Q: The target is a putative metalloendopeptidase from Streptomycetaceae, with this sequence: MTVDFDSLQEAAQGLGEDITTHDKAGLNDLSTAHLREQADARDELYDFVDGLWDKTTARVPDAGARDEYAGLAGLRDLAAVLRDNAHEVLDARED

The starting binder is an antibody Fv: VH: QVQLVQSGAEVKKPGASVKVSCKAFGYTFTSPFMHWVRQAPGQGLEWVGWIHINYDVGKYAQKFQGRVTMTRDTSISTAYMELSRLRSDDTAVYYCARIPRGLRPRTLAVWGQGTMVTVSS VL: DIQMTQSPSSVSASVGDRVTIACRASQDIYKRLNWYQQRPGKAPQLLIYAASYLHSGVPSRFSGSGSGTDFTLTINSLQPEDFATYYCQQAYSSPLTFGGGTKLEIK

Predicted structure:
Amino acid sequence: MTVDFDSLQEAAQGLGEDITTHDKAGLNDLSTAHLREQADARDELYDFVDGLWDKTTARVPDAGARDEYAGLAGLRDLAAVLRDNAHEVLDARED
Amino acid sequence: QVQLVQSGAEVKKPGASVKVSCKAFGYTFTSPFMHWVRQAPGQGLEWVGWIHINYDVGKYAQKFQGRVTMTRDTSISTAYMELSRLRSDDTAVYYCARIPRGLRPRTLAVWGQGTMVTVSS
Amino acid sequence: DIQMTQSPSSVSASVGDRVTIACRASQDIYKRLNWYQQRPGKAPQLLIYAASYLHSGVPSRFSGSGSGTDFTLTINSLQPEDFATYYCQQAYSSPLTFGGGTKLEIK
């Protein structure tokens, strides 16, 4: 259990590190092709972390109230923001 | 080009379990999620969930929570969906599907041929 | 969960007709909507993604439009091979949800 969760959390953090080089202003400077790559990467990060959160709460129903899961909960929230920012820029460009 | 080939039709009694396999052939340029969608006879499409092909991480539709388990064996490029405590209304064709990279998220462009699961007493 | 309402549930039309199928989302999904065609006994096939982009190999008589909550699929100059059931699907979030389908019958 603990080894699998540690490995999954590290994988999720690694995905996040790969995409934090572009804030919303930086996204606007990307070509449409690179912007789509960022949106895909951010969607994959969110889906992964959201699935991991579901797995966590299935085992530990009150995980949201526990300090040892605060990092994962925070990563899920950040991933949602990263996803929404990329899609907002992409949607505006495709209008 | 990737192909998804599923296991053959199954006939089960109520209360049993079924495990459907989906093997990927060819090099994939797809997202790392394998989706499962079912279709009861004469009915529409219903998303069951997804499993990550490399990690034991997935997400299931709420109605299947507690009855579905999705797994994979990366050594043979195969994903599995197991549905337990079968009822007659679980009779359906079960599809695996994947999303090509570079297209758009949650866009199921590659489908298996489907596996008919019949639950009857 | 995002509910997808599709209408009509069936339509009967002649070869050469123009057919329009509607899909409504229960919330704003921007342009994140897909259309699928399913012929009897076959797996669904992607027709249109992101509301309006034709998937590779799809004939130009198919088109999609809409954004927000209201979307349409249009088939111009209906052909015999277009006899199938059509599904919309929101691509905004999990769980993925589909419209109830529209069965297109050729007169």
């Amino acid at each position: 259990m603990t080894v699998d969760f540690d490995s999954l959390q590290e994988a999720a953090q690694g995905l996040g590190e790969d995409i934090t080089t572009h804030d919303k202003a930086g996204l606007n400077d990307l070509s449409t092709a690179h912007l789509r790559e960022q949106a895909d990467a951010r969607d994959e990060l969110y889906d992964f972390v959201d699935g991991l959160w579901d797995k966590t709460t299935a085992r530990v129903p009150d995980a949201g109230a526990r300090d040892e899961y605060a990092g994962l909960a925070g990563l899920r929230d950040l991933a949602a923001v990263l996803r929404d920012n990329a899609h907002e820029v992409l949607d505006a460009r495709e209008d | 080009q990737v192909q998804l080939v599923q296991s053959g039709a199954e006939v089960k009694k109520p209360g049993a379990s079924v495990k459907v396999s989906c093997k990927a052939f060819g090099y994939t340029f797809t997202s790392p999620f394998m989706h499962w969608v079912r279709q009861a006879p004469g009915q529409g499409l219903e998303w069951v969930g997804w499993i990550h092909i490399n990690y034991d991480v997935g997400k299931y539709a709420q109605k299947f929570q507690g009855r579905v388990t999705m797994t994979r064996d990366t050594s043979i490029s195969t994903a599995y969906m197991e549905l337990s405590r079968l009822r007659s209304d679980d009779t359906a064709v079960y599809y695996c599907a994947r999303i090509p990279r570079g297209l758009r998220p949650r866009t199921l462009a590659v489908w298996g041929q489907g596996t008919m699961v019949t639950v009857s007493s | 969960d995002i509910q997808m309402t599709q209408s009509p549930s069936s339509v009967s039309a002649s070869v050469g007709d123009r057919v329009t199928i509607a899909c409504r989302a229960s919330q704003d999904i921007y342009k994140r909507l897909n259309w699928y065609q399913q012929r009897p006994g076959k797996a669904p096939q992607l027709l249109i993604y992101a509301a309006s982009y034709l998937h590779s190999g799809v004939p130009s008589r198919f088109s999609g439009s809409g954004s927000g909550t209201d979307f349409t699929l249009t088939i111009n100059s209906l052909q015999p091979e277009d006899f199938a059931t059509y599904y919309c699907q929101q691509a905004y979030s999990s769980p993925l949800t589909f419209g109830g389908g529209t069965k297109l019958e050729i007169k």

Where do they meet?

A: On a helical, largely acidic surface. Heavy-chain R101, R106 and K59 form salt bridges along the target's D43, E44, D47, D50 and D54. Heavy-chain CDR-H2 covers a hydrophobic patch around target L8 and F48, while light-chain R32 reaches target H87 and D91. Numbering runs sequentially along each chain.

Structures and binding changes alike are computed rather than measured, reflecting how a model judges each variant's interface.

Q: What happens with heavy-chain H52W and P105Y together?

A: The design is predicted to bind far worse. Originally, heavy-chain H52 rests against target F48, and P105 in CDR-H3 fits against target D43 and H87. Both replacements are bulkier and may crowd these spots, but the variant has no reliable pose, and neither change can be blamed alone.

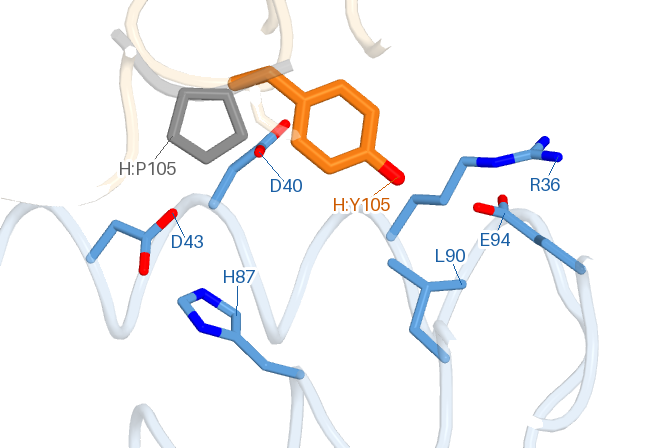
Heavy-chain P105Y, with the old side chain gray, the new one orange, and target residues including D43 and H87 blue. Throughout, dashed lines are the polar contacts of just the one model drawn; the discussion ignores those that don't recur across predictions.

Q: What about heavy-chain K59Y?

A: That is a predicted loss. This CDR-H2 lysine pairs with target D50 and D54. The variant cannot be placed with confidence, but a neutral tyrosine cannot form those salt bridges, which is the likely cost.

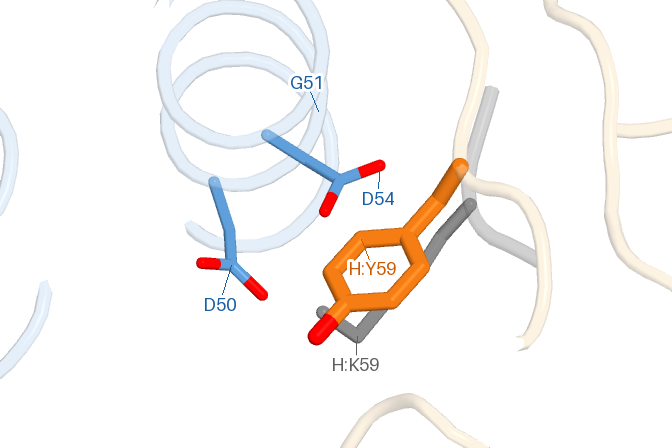
Heavy-chain K59Y with target D50, G51 and D54.

Q: How does heavy-chain W50K with R104H fare?

A: It is expected to reduce affinity. Heavy-chain W50 lies over target D47 and G51, where glycine's lack of a side chain leaves room for a broad ring. Heavy-chain R104 sits near another positive charge, target R36. The new arrangement is uncertain, and this design alone cannot separate the two changes.

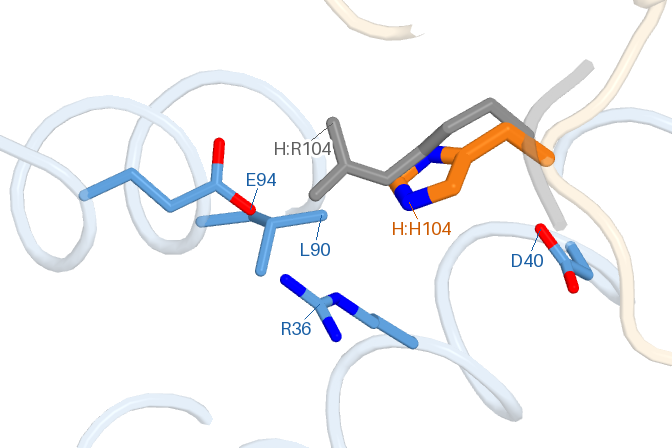
Heavy-chain R104H with target R36, D40, L90 and E94.

Q: And S31D with F33Y, in heavy-chain CDR-H1?

A: The pair is predicted to impair binding. Heavy-chain S31 only grazes target E44, and the aspartate makes no lasting contact. Heavy-chain F33 lies against target E44 and D47; as tyrosine it keeps D47 and hydrogen-bonds to the E44 backbone. Light-chain Y92 also gains a hydrogen bond to target D84. Extra negative charge near an acidic surface may outweigh those bonds, though the tyrosine could also be responsible.

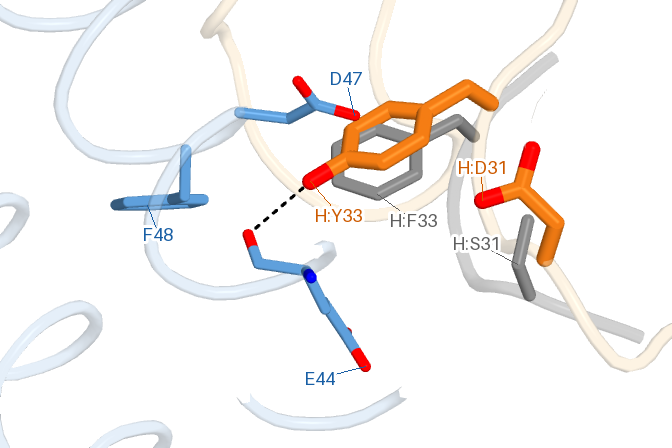
Heavy-chain F33Y and S31D with target E44, D47 and F48.

Q: What does heavy-chain R104H do alone?

A: Predicted binding is essentially unchanged, so the starting design stays. Histidine removes the close approach to target R36 and just brushes target E94, while heavy-chain Y55 loses contact with target A11. This suggests that W50K drives the loss in the earlier pair.

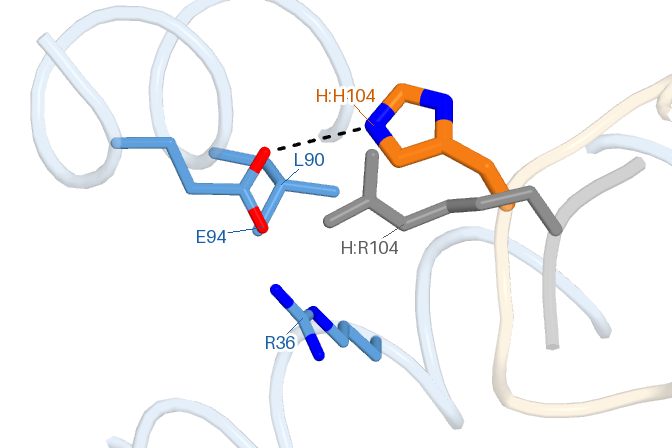
Heavy-chain R104H with target R36, L90 and E94.

Q: What about heavy-chain D56Y?

A: This design is predicted to bind worse. The CDR-H2 aspartate pairs with target K55, a positive residue on this mostly negative face. Losing that salt bridge is a plausible cause, although the tyrosine's placement is unclear.

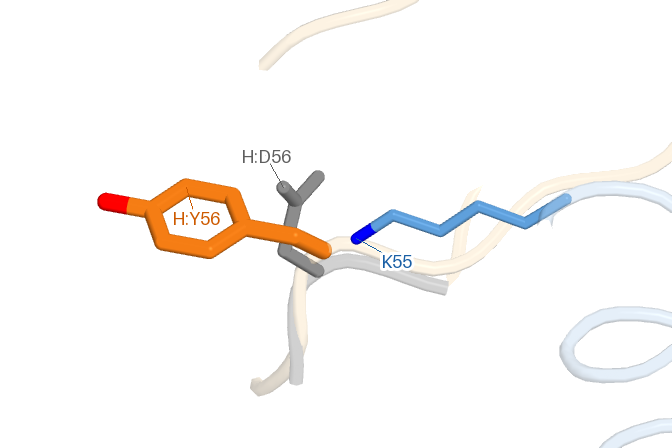
Heavy-chain D56Y with target K55.

Q: How do light-chain Y30N and L96I do?

A: They give a predicted gain, and both are carried forward in the best design so far. In CDR-L1, light-chain Y30 hardly reaches target D91, whereas asparagine settles against it and forms a hydrogen bond. A short amide suits a nearby carboxylate. Light-chain position 96, in CDR-L3, has no consistent target contact before or after, so the contacts point toward N30 without excluding an indirect effect of I96.

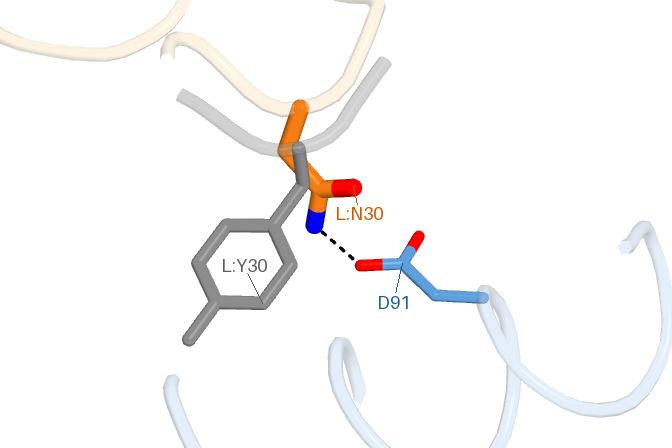
Light-chain Y30N with target D91.

Q: From there, what about heavy-chain R106Y with light-chain R32N?

A: A large predicted loss follows. Heavy-chain R106 bridges target D43 and D47, and light-chain R32 pairs with target D91 while touching and hydrogen-bonding to target H87. No dependable pose emerges, but removing positive charge from two acidic spots probably explains the result.

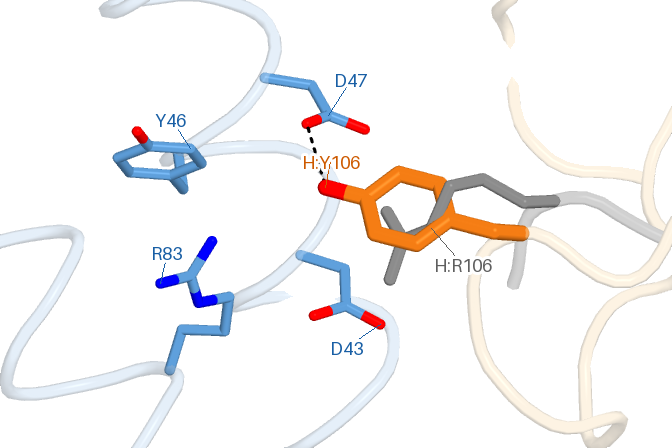
Heavy-chain R106Y with target D43, Y46, D47 and R83.

Q: And heavy-chain F33H?

A: It is expected to reduce affinity. In the best design so far, the phenylalanine presses against target E44, D47 and F48. Histidine only skims E44 and D47, suggesting that a smaller, more polar ring fills this space less well.

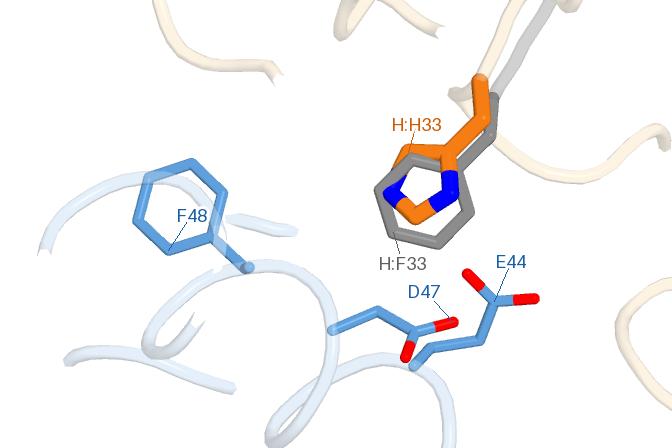
Heavy-chain F33H with target E44, D47 and F48.

Q: What comes of heavy-chain W50N with V57D?

A: Together they are predicted to impair binding severely. Heavy-chain V57 nestles among target L8, F48, G51 and L52, and heavy-chain W50 covers target D47 and G51. The variant's pose is unresolved. Burying a carboxylate in a hydrophobic patch and removing a broad ring could each be costly.

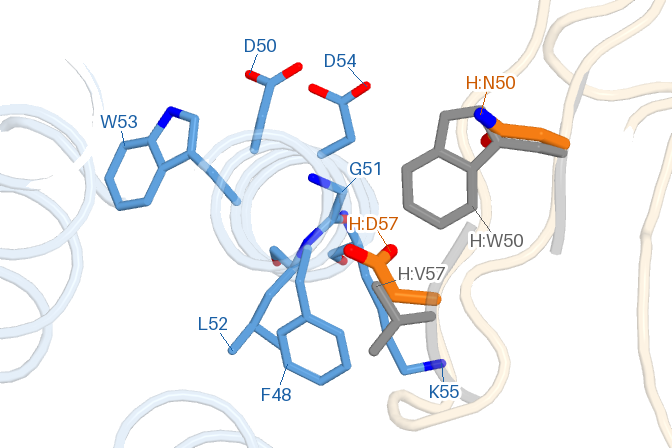
Heavy-chain V57D and W50N, laid onto the earlier design's pose, with target residues including F48, G51 and L52.

Q: What does heavy-chain R106D do?

A: It produces a predicted loss. The salt bridges to target D43 and D47 vanish, presumably because aspartate repels them, and the binder shifts. Heavy-chain R101 now pairs with target D47, and heavy-chain L103 meets target R36 and L90, while heavy-chain R104 leaves R36. However, heavy-chain P105 loses target D43, and light-chain R32 loses its salt bridge to target D91.

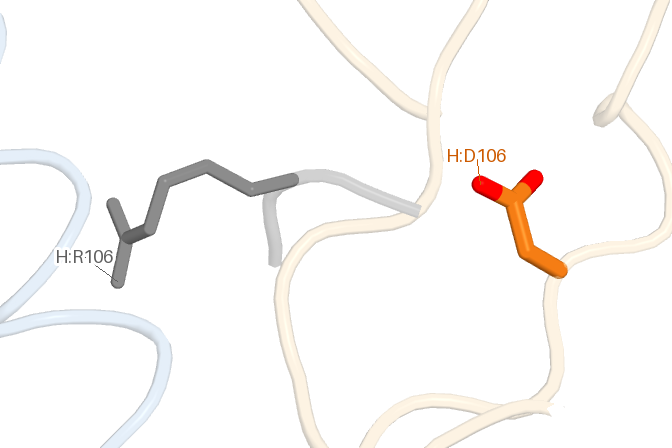
Heavy-chain R106D, with the old binder laid onto the new pose and no target residue close enough to draw.

Q: How about heavy-chain S31Y with light-chain N30H?

A: The design is predicted to bind worse. The tyrosine reaches further than serine, lying against target D40 and E44 and hydrogen-bonding to D40. Heavy-chain P105 also gains contact with target H87. Against that, light-chain H30 loses the hydrogen bond to target D91, and heavy-chain R106 comes near the similarly charged target R83. Those costs may dominate, but the changes are not separated.

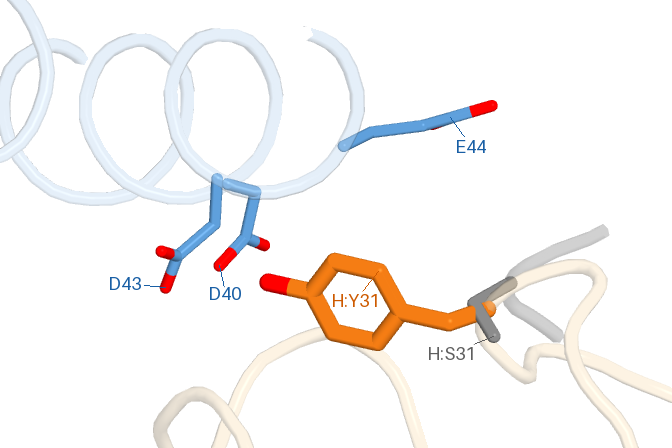
Heavy-chain S31Y with target D40, D43 and E44.

Q: And heavy-chain Y55F with light-chain N30Y?

A: That combination is expected to reduce affinity. Heavy-chain F55 keeps the tyrosine's contacts with target L8, A11 and F48. Restoring light-chain Y30 trades the hydrogen bond to target D91 for a glancing touch. This fits a useful role for asparagine, although the missing hydroxyl at heavy-chain position 55 may matter too.

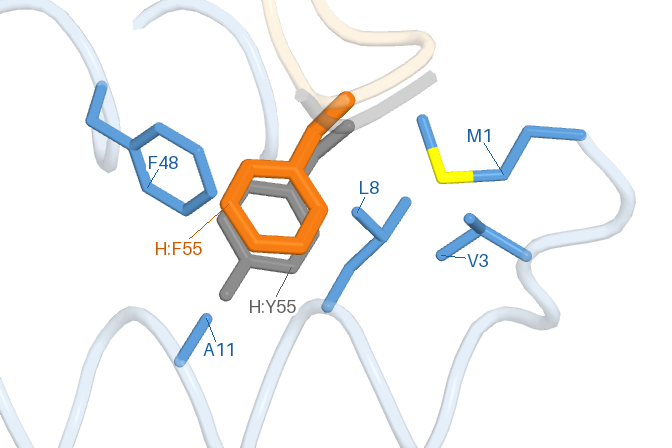
Heavy-chain Y55F with target residues including L8, A11 and F48.

Q: What happens with heavy-chain R106G?

A: The predicted loss is large. Glycine has no side chain to pair with target D43 and D47, and it may also loosen CDR-H3. Both explanations are inferences, since the variant has no trustworthy pose.

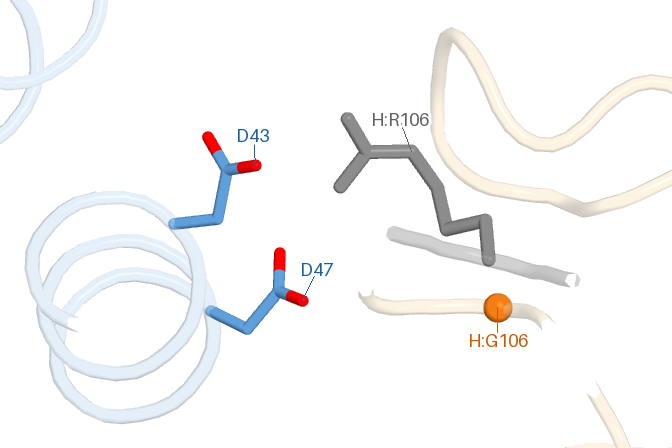
Heavy-chain R106G with target D43 and D47.

Q: What about heavy-chain K59N?

A: It is predicted to bind far worse. The new geometry is uncertain, but asparagine is short and neutral, unable to replace lysine's salt bridges to target D50 and D54. Taken with the tyrosine result, this suggests that the position needs a positive charge with some reach.

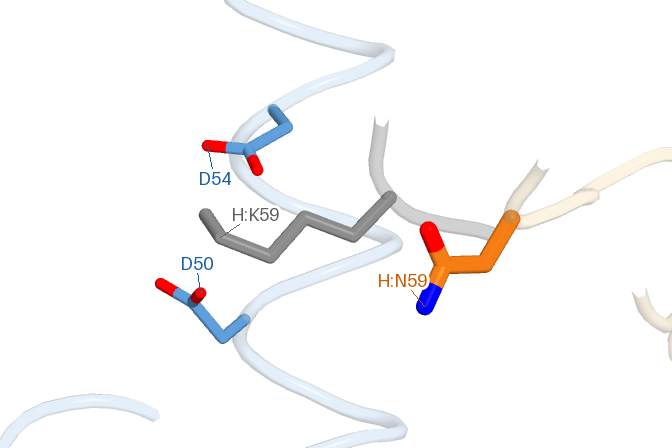
Heavy-chain K59N with target D50 and D54.

Q: And heavy-chain R106K?

A: This change is expected to enhance affinity, and it joins the best design so far. Lysine keeps the salt bridges to target D43 and D47. Elsewhere, heavy-chain S31 gains a hydrogen bond to target E44, and heavy-chain R104 comes to rest on target D40. Unlike tyrosine, aspartate or glycine, lysine preserves the charge, and its smaller tip may let neighboring residues settle closer.

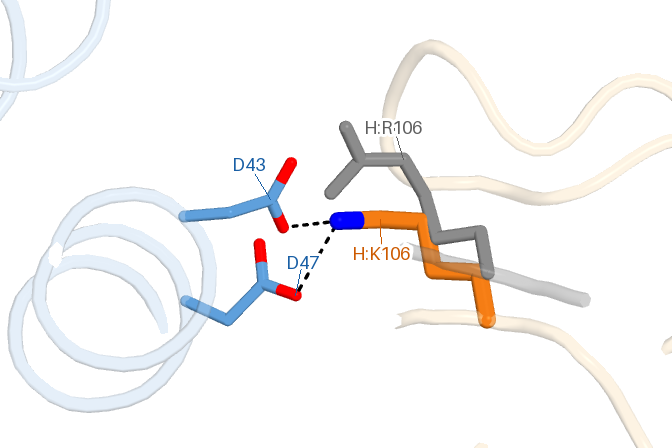
Heavy-chain R106K with target D43 and D47.

Q: How does heavy-chain H52Y with light-chain N30R fare?

A: It is predicted to impair binding greatly. Heavy-chain Y52 still touches target F48, as histidine does. Light-chain R30 lies against target D91 but lacks asparagine's hydrogen bond, and heavy-chain R104 loses target D40. These modest differences do not fully explain so large a drop, and either change could contribute.

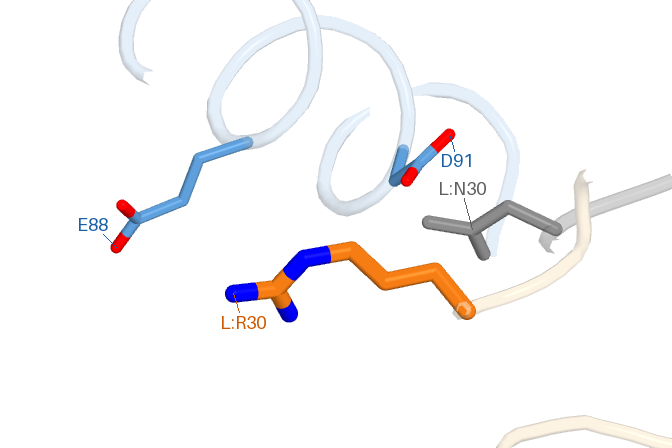
Light-chain N30R with target E88 and D91.

Q: What about heavy-chain I53L with R101S?

A: The pair is predicted to improve binding, and both changes are kept. Heavy-chain position 53, in CDR-H2, makes no persistent target contact with either side chain. In CDR-H3, serine gives up the arginine's salt bridge to target E44, and heavy-chain P105 gains contact with that glutamate. The loop may fit better without the long arginine, but the contacts do not settle why, or which change helps.

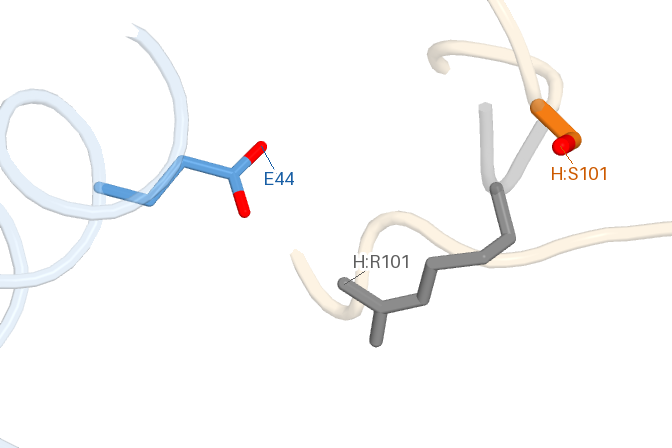
Heavy-chain R101S with target E44.

Q: Which design is best overall?

A: The one carrying heavy-chain I53L, R101S and R106K with light-chain Y30N and L96I. It is predicted to bind far better than the start, with a confidently modelled interface.

Its sequence is: VH: QVQLVQSGAEVKKPGASVKVSCKAFGYTFTSPFMHWVRQAPGQGLEWVGWIHLNYDVGKYAQKFQGRVTMTRDTSISTAYMELSRLRSDDTAVYYCARIPSGLRPKTLAVWGQGTMVTVSS VL: DIQMTQSPSSVSASVGDRVTIACRASQDINKRLNWYQQRPGKAPQLLIYAASYLHSGVPSRFSGSGSGTDFTLTINSLQPEDFATYYCQQAYSSPITFGGGTKLEIK

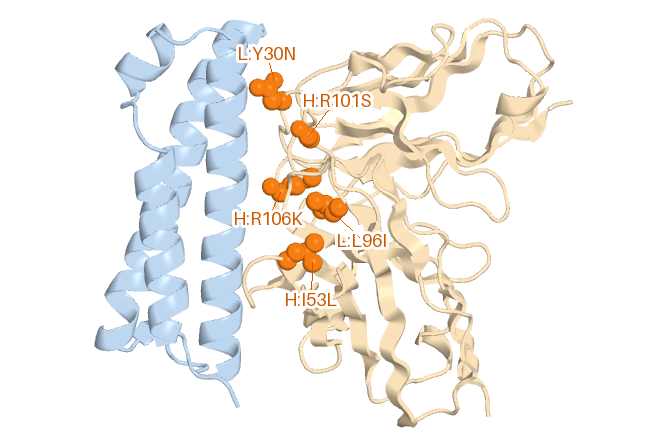
The whole final complex, with the target pale blue, the binder pale orange and side chains that differ from the start as orange spheres.

Q: What does this target want from a binder?

A: The predictions favor charges matched to specific partners: heavy-chain K59 for target D50 and D54, heavy-chain K106 for target D43 and D47, and heavy-chain D56 for target K55. At target D91, they favor light-chain N30 as a compact hydrogen-bond donor, alongside the positive light-chain R32.

They also favor keeping the close packing. Heavy-chain F33 and W50 lay aromatic rings along the target helix from E44 to G51, while heavy-chain H52, Y55 and V57 cover the patch around target F48. Compact heavy-chain P105 fits against target D40, D43 and E44. Support for several of these residues comes only from paired changes.

The predictions argue against neutralizing or reversing the charges at heavy-chain 56, 59 and 106, and against shrinking the rings at heavy-chain 33 and 50. More tentatively, they disfavor acids at heavy-chain 31 and 57, and bulkier residues at heavy-chain 52 and 105 or light-chain 30. Extra contacts alone are a poor guide: designs with new hydrogen bonds can be predicted to bind worse, while the best one gives up a salt bridge.